A leucine on one strand of the target, a bacterial cyclic nucleotide-binding domain-containing protein, lay against both the first and second helices of an 80-residue minibinder.

Target sequence: MNNEQLKNYKIFEDLTNENIDLFRDVLEQVEVKKKEYFITEGVEGDSIYLLLKGNVEVNQVLTLAVNKGEIDKREKALIKLSSDDYPQFGEMSMFSEGDRRTANVQAKSNCTLAKMHKEDLFKICDNNPDVGYKIMRNLGRIISGNLVKANQNVLKLTTAFSLILER

Starting binder sequence: NNGGDDGSDAENRKETLRTLRELLALLDELRRSDASAEEKYSVIAQLLRMVSNHPADYMTDDELKEFFRAARALADAANQ

Predicted starting complex, target first:
């Protein structure tokens, strides 16, 4: 991974090459094979992931109880994402203790990720306050955008649900 | 962000429709089955959670209403 690639990720918006260099030693490159998961629903997160190469699917598992001793699990796709869109995952882990993943992220091709632990991120930000301000501003924008979308989803679901309750 | 809006959004809209049709078929199958009330409620709860995690931009209001009507029909069957 190089700085020109990293500059495309929302977390690194408005960072200089020198700024990004501070993070290179804590951005661990991780290879994930097709069909493998790197984020699992219900597990607490402690890291941010950047998709450097490949395609992923955000999905959830539907669990059907066939018999008391037997379980049927079916994966249902929510959204597909490509490294061409510079997606990142796990930002909520930076600010929320006990943040549980609400969906799985599965590799649909061989993928290369950059993984950064929250403790490493905050250490760099604490030691470099001008860079830390930019990182926190970027994370704030990301989380605010996610909140707006979540609120839109809630409104849409609540409205539709209210209509079926009017009987 | 989705820089390739038409291509990426269209693919995800198509995937969302496929998923929604699968959920509707499952709700209908369970409604007509002899599955226990507990099994029917468990599926309803999971499907509500799953739909709440889909981006709202990929579902129309009419599609959501269709889903909730199917979920209500399964709940009614569970109460028999």
């Amino acid at each position: 991974m190089n700085n020109e690639q990293l500059k495309n990720y929302k977390i690194f918006e408005d960072l200089t090459n020198e700024n990004i260099d501070l993070f290179r030693d804590v951005l661990e490159q991780v290879e994930v094979k097709k069909k493998e998961y790197f984020i699992t629903e219900g597990v607490e997160g402690d890291s941010i992931y950047l998709l450097l190469k490949g395609n992923v699917e955000v999905n959830q598992v539907l669990t059907l109880a066939v018999n008391k001793g037997e379980i049927d699990k079916r994966e249902k796709a929510l959204i597909k994402l490509s490294s061409d869109d510079y997606p990142q995952f796990g930002e909520m882990s930076m600010f929320s203790e006990g943040d549980r993943r609400t969906a799985n992220v599965q590799a649909k091709s061989n993928c290369t990720l950059a993984k950064m632990h929250k403790e490493d991120l905050f250490k760099i930000c604490d030691n470099n306050p001008d860079v830390g301000y930019k990182i926190m501003r970027n994370l704030g924008r990301i989380i605010s955008g996610n909140l707006v979308k979540a609120n839109q989803n809630v409104l849409k679901l609540t409205t539709a649900f209210s209509l079926i309750l009017e009987r | 962000n989705n820089g390739g809006d038409d291509g990426s959004d269209a693919e995800n809209r198509k995937e969302t429709l496929r998923t929604l049709r699968e959920l509707l078929a499952l709700l209908d199958e369970l409604r007509r089955s002899d599955a226990s009330a507990e099994e029917k409620y468990s599926v309803i709860a999971q499907l509500l959670r799953m739909v709440s995690n889909h981006p709202a931009d990929y579902m129309t209001d009419d599609e959501l209403k269709e889903f909730f009507r199917a979920a209500r029909a399964l709940a009614d069957a569970a109460n028999q």

That leucine, Leu62, belonged to a strand surface that also carried target Arg74 and Lys76. The binder's third helix rested on a target helix bearing Leu157, Phe161 and Ile164. All structures and outcomes described here were computed, and no binding was measured. Each step edited the baseline, meaning the best design up to that point.

## Step 1: Leu26Asp

With Leu26Asp, the predicted affinity of the binder for the target rose. In the first helix, leucine had touched target Leu62 and Leu64. Aspartate kept the Leu62 contact and formed salt bridges with target Arg74 and Lys76, suggesting that negative charge suited this basic patch. The edit was carried forward.

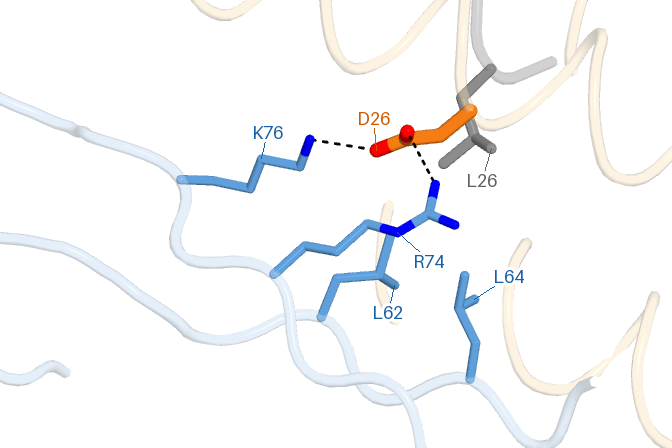
Leu26Asp is shown with the old side chain in gray, the new one in orange, and target Leu62, Leu64, Arg74 and Lys76 in blue. The close-ups each come from a single predicted structure, whose polar contacts are dashed; the discussion ignores those that don't recur across predictions.

## Step 2: His54Phe

The His54Phe substitution enhanced modelled affinity and was retained. Both second-helix residues lay against target Leu78 and made a backbone hydrogen bond to target Asn153. With these contacts unchanged, the less polar ring may simply have been a better partner for leucine.

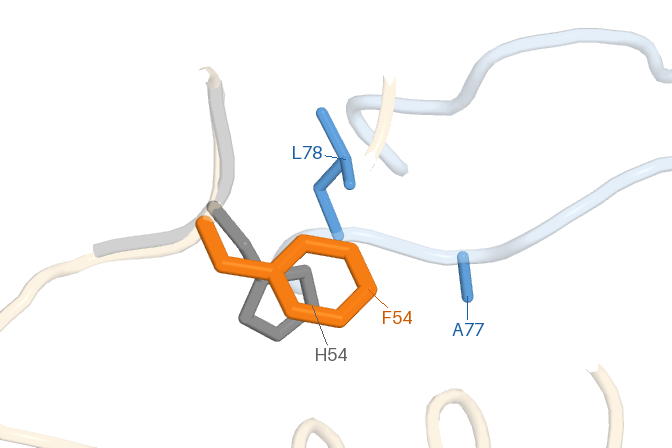
His54Phe is shown beside target Ala77 and Leu78.

## Step 3: Gln46Phe and Phe54Met

Against the baseline, Gln46Phe with Phe54Met was predicted to be far worse. In the second helix, Gln46 had contacted target Leu62 and Thr63 and hydrogen-bonded to the Thr63 backbone, while Phe54 had met target Leu78. The variant could not be placed reliably on the target, so its contacts were unknown and neither edit could be singled out.

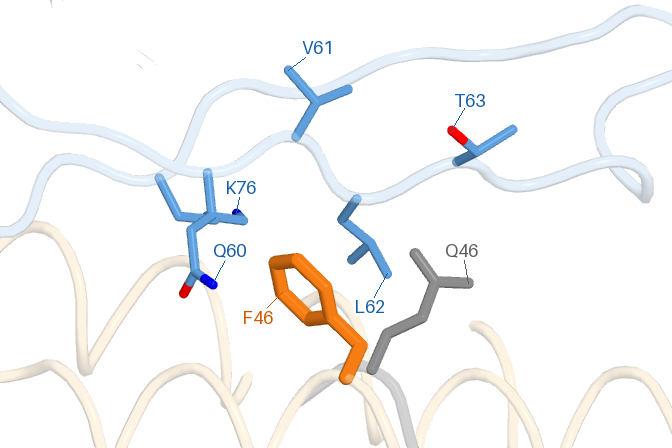
Gln46Phe is shown with target Gln60, Val61, Leu62, Thr63 and Lys76.

## Step 4: Val43Leu

With Val43Leu, computed affinity fell. Either side chain reached target Leu64 from the second helix, but binder Thr19 lost contact with target Lys76, as did binder Met50 with target Val61. The larger residue may have shifted the fit against the strands.

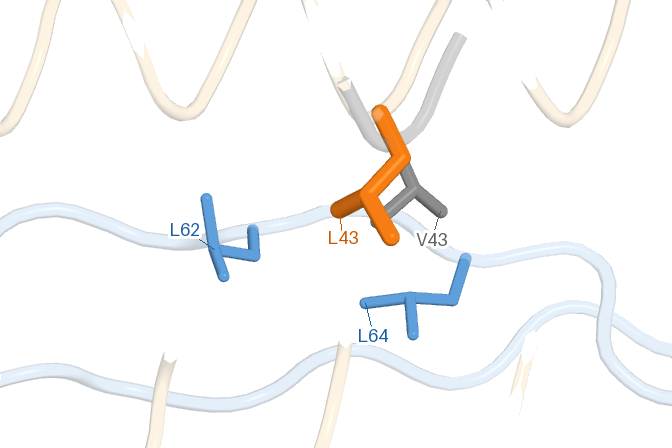
Val43Leu appears beside target Leu62 and Leu64.

## Step 5: Glu29Trp and Asn53His

Together, Glu29Trp and Asn53His reduced predicted affinity. Position 29, in the first helix, exchanged a salt bridge with target Arg74 for contact with target Val66. Position 53, in the second, lost its hydrogen bond to target Gln60 and only grazed the surface. Either lost polar interaction could have mattered.

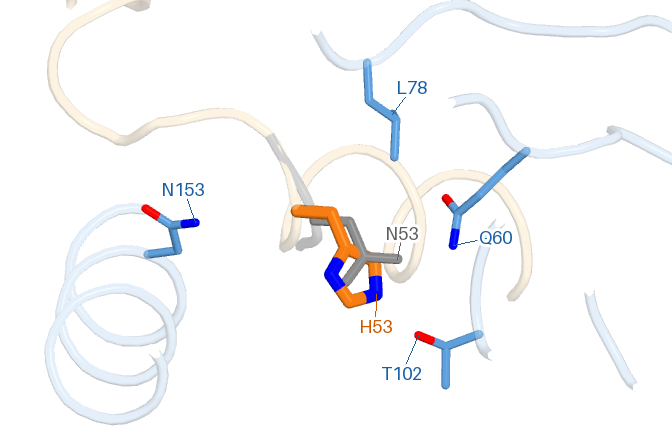
Asn53His appears among target Gln60, Leu78, Thr102 and Asn153.

## Step 6: Ser52Asp

Relative to the baseline, Ser52Asp was modelled as worse. This second-helix position kept its backbone hydrogen bond to target Asn153 and gained contact with target Leu157. Placing a carboxylate against a nonpolar side chain, with no salt bridge in return, may have carried a desolvation cost.

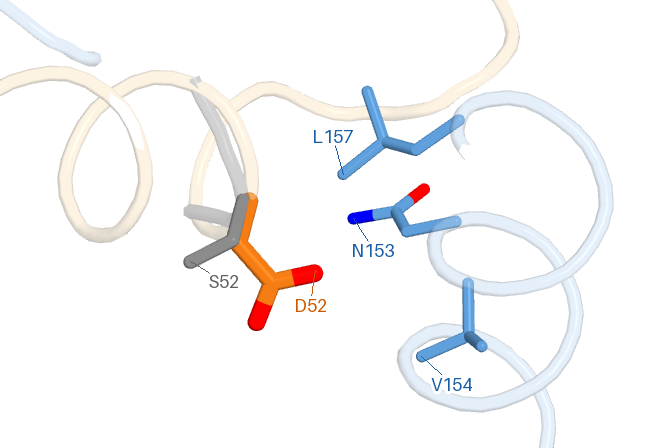
Ser52Asp is drawn with target Asn153, Val154 and Leu157.

## Step 7: Glu15Leu

With Glu15Leu, expected affinity increased. The first-helix glutamate had touched target Ala77 while lying near the like charge of target Glu57. Leucine rested against target Ala77, Ile79 and Lys80, so relief of repulsion and broader packing probably both helped. The edit joined the baseline.

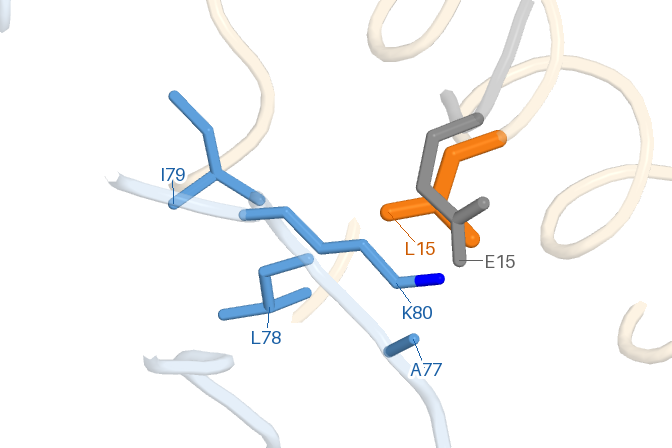
Glu15Leu is shown with target Ala77, Leu78, Ile79 and Lys80.

## Step 8: Asn2Arg

The Asn2Arg substitution was roughly neutral for predicted affinity and was not kept. Neither residue, in the binder's N-terminal loop, held a persistent contact with the target, which apparently left the added charge without a partner.

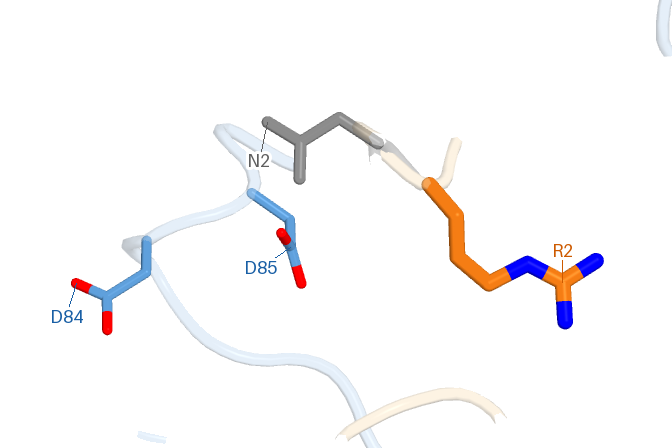
Asn2Arg is drawn with target Asp84 and Asp85.

## Step 9: Asn1Val and Arg69Leu

Compared with the baseline, Asn1Val with Arg69Leu was computed to be about equivalent. At the N-terminus, valine reached target Leu81, whereas asparagine had made no lasting contact. In the third helix, leucine met target Ile164 as arginine had, while binder Lys65 lost contact with target Ala160. Neither edit was retained.

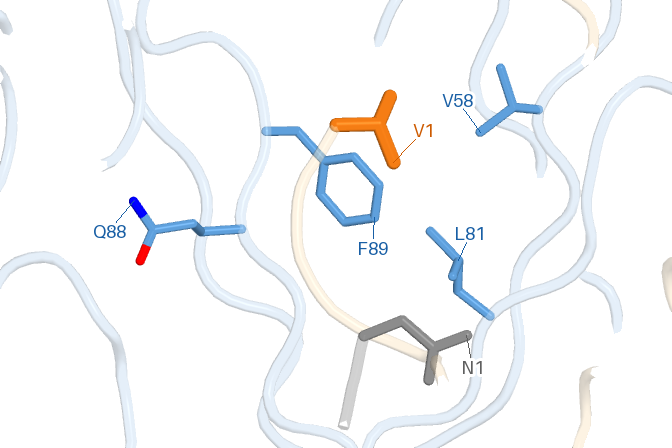
Asn1Val is shown with target Val58, Leu81, Gln88 and Phe89, with the old binder laid onto the new pose.

## Step 10: Glu22Arg

With Glu22Arg, modelled affinity dropped. Glutamate in the first helix had formed a salt bridge with target Lys76, which arginine only brushed. The bridge between binder Arg49 and target Glu41 also disappeared. The result suggested a preference for an acidic residue facing this lysine.

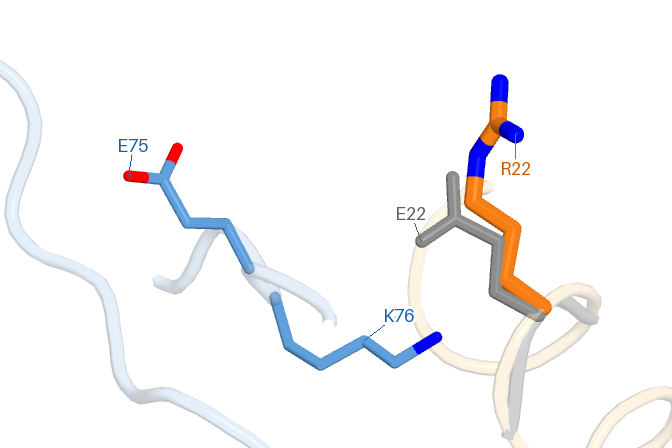
Glu22Arg appears beside target Glu75 and Lys76.

## Step 11: Asn12Arg

The Asn12Arg substitution had little effect on computed affinity and was set aside. Arginine preserved the first helix's contact with target Ile79 but not the hydrogen bond to the backbone of target Lys80. That bond therefore seemed dispensable.

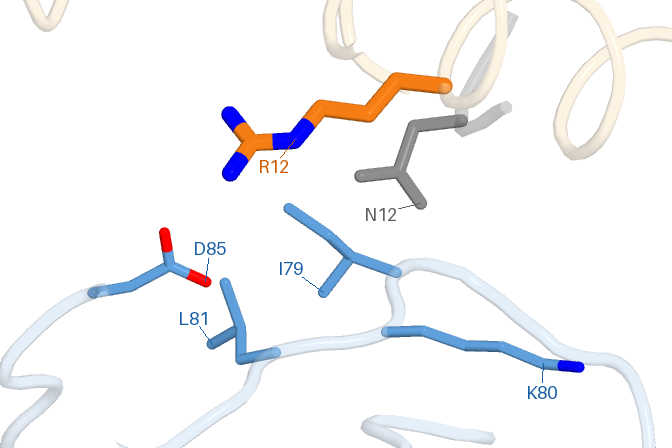
Asn12Arg is drawn with target Ile79, Lys80, Leu81 and Asp85.

## Step 12: Glu22Gln and Ala56Asn

Set against the baseline, Glu22Gln with Ala56Asn was predicted to be comparable and was not adopted. Glutamine gave up the salt bridge to target Lys76, and loop position 56 lost its backbone hydrogen bonds to target Asn153 and Lys156. The contacts did not explain why these losses were tolerated. Removing the charge at position 22 may have cost less than reversing it, although the paired edit left this uncertain.

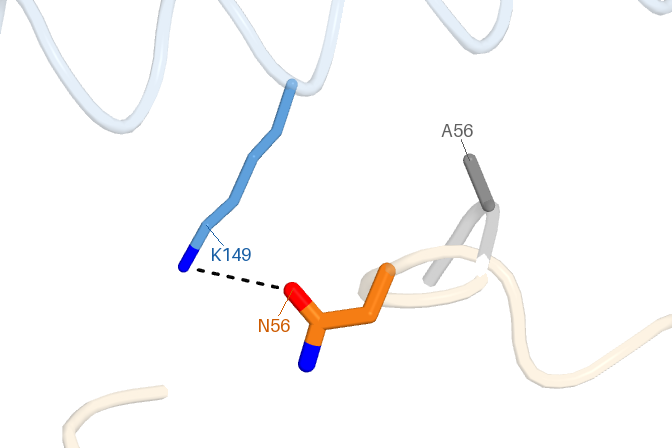
Ala56Asn is shown with target Lys149, with the old binder superimposed on the new pose.

## Step 13: Pro55Met and Asp61Ile

With Pro55Met and Asp61Ile, predicted affinity rose, and both edits were carried forward. The original residues had scarcely reached the target. Methionine, ending the second helix, now lay against target Leu78, and isoleucine, in the third, against target Lys156. Binder Phe54 also gained contact with target Val58 and Gln60, although binder Asn53 lost its hydrogen bond to the latter. Wider nonpolar packing was a plausible cause, but the edits were not tested separately.

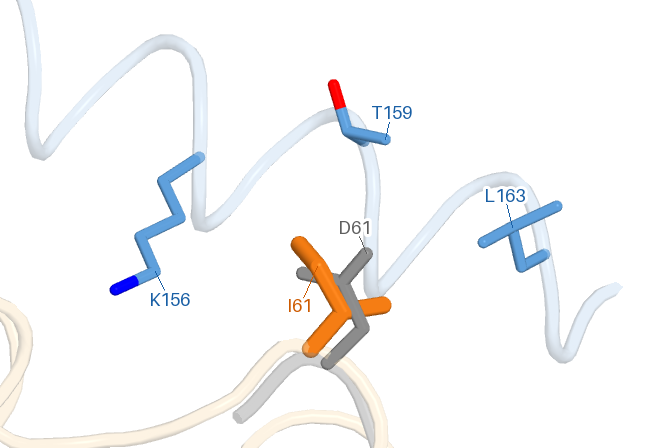
Asp61Ile appears with target Lys156, Thr159 and Leu163.

## Step 14: Glu11Asp

The Glu11Asp substitution left expected affinity about where it was and was not kept. The first-helix glutamate had only skimmed target Lys80, and the shorter aspartate had no stable contact, so there was probably little to lose.

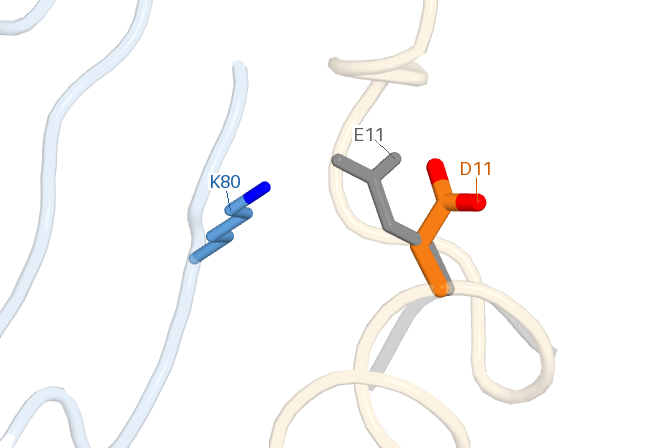
Glu11Asp is drawn with target Lys80.

## Step 15: Asp57Ile

In comparison with the baseline, Asp57Ile was modelled as roughly equal and was not retained. Both loop residues touched target Lys149, and isoleucine still hydrogen-bonded to target Asn153, using its backbone. The carboxylate thus appeared unnecessary.

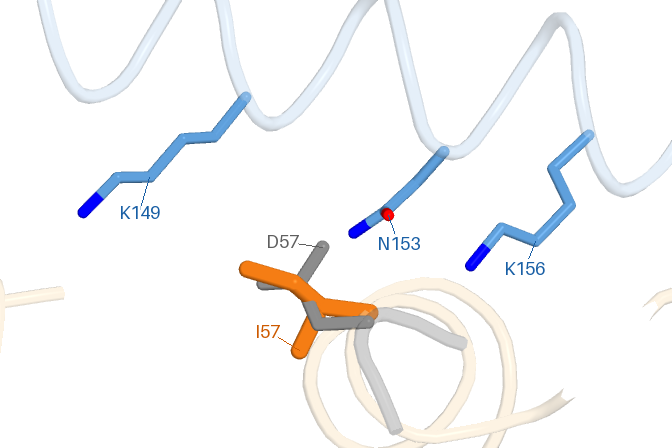
Asp57Ile is shown with target Lys149, Asn153 and Lys156.

## Step 16: Asp26Trp

With Asp26Trp, predicted affinity fell sharply. Tryptophan lay against target Leu62 and Arg74 but could not reproduce aspartate's salt bridges to target Arg74 and Lys76. Binder Gln46 also lost contact with target Leu62. Aspartate outranked both leucine and tryptophan here, suggesting that charge pairing was worth more than nonpolar bulk.

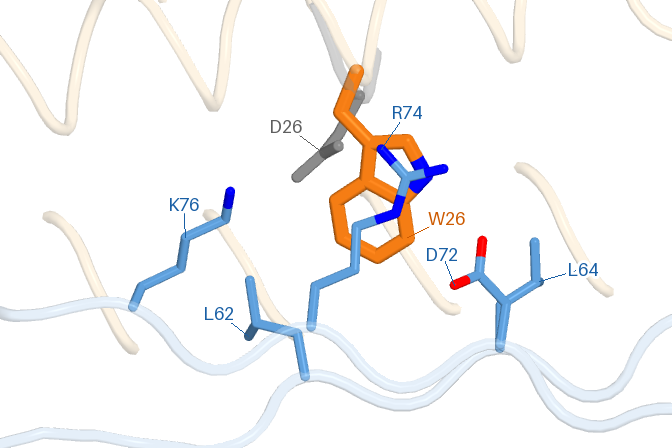
Asp26Trp appears among target Leu62, Leu64, Asp72, Arg74 and Lys76.

## The best design and the preferences of the site

The best design came from step 13 and combined Glu15Leu, Leu26Asp, His54Phe, Pro55Met and Asp61Ile. It was predicted to be far better than the starting binder, with a confidently modelled interface.

Final binder sequence: NNGGDDGSDAENRKLTLRTLRELLADLDELRRSDASAEEKYSVIAQLLRMVSNFMADYMTIDELKEFFRAARALADAANQ

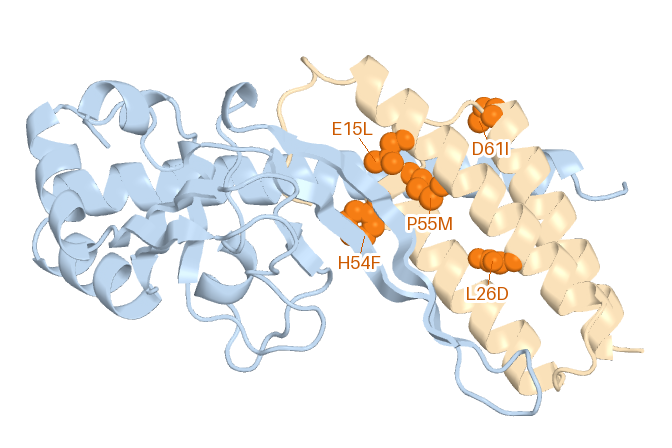
The final complex is shown with the target in pale blue, the binder in pale orange, and side chains that differ from the start as orange spheres.

The predictions favored acidic residues at binder positions 22, 26 and 29, facing target Arg74 and Lys76, with the clearest evidence at 26. Around target Ala77 to Ile79, they favored nonpolar side chains: leucine at binder position 15 and phenylalanine at 54. Methionine at 55 and isoleucine at 61 were supported only as a pair. Binder Gln46, Leu47 and Met50 covered target Leu62, while binder Leu64 and Phe68 covered the target helix, although none of these was edited alone.

The predictions disfavored nonpolar bulk at binder position 26, a positive charge at 22, acidic residues at 15 or 52, and leucine in place of valine at 43. The pairs Gln46Phe with Phe54Met and Glu29Trp with Asn53His also fared poorly. Overall, they favored a binder that met the target's basic patch with carboxylates and its nonpolar surfaces with hydrophobic side chains of fitting size.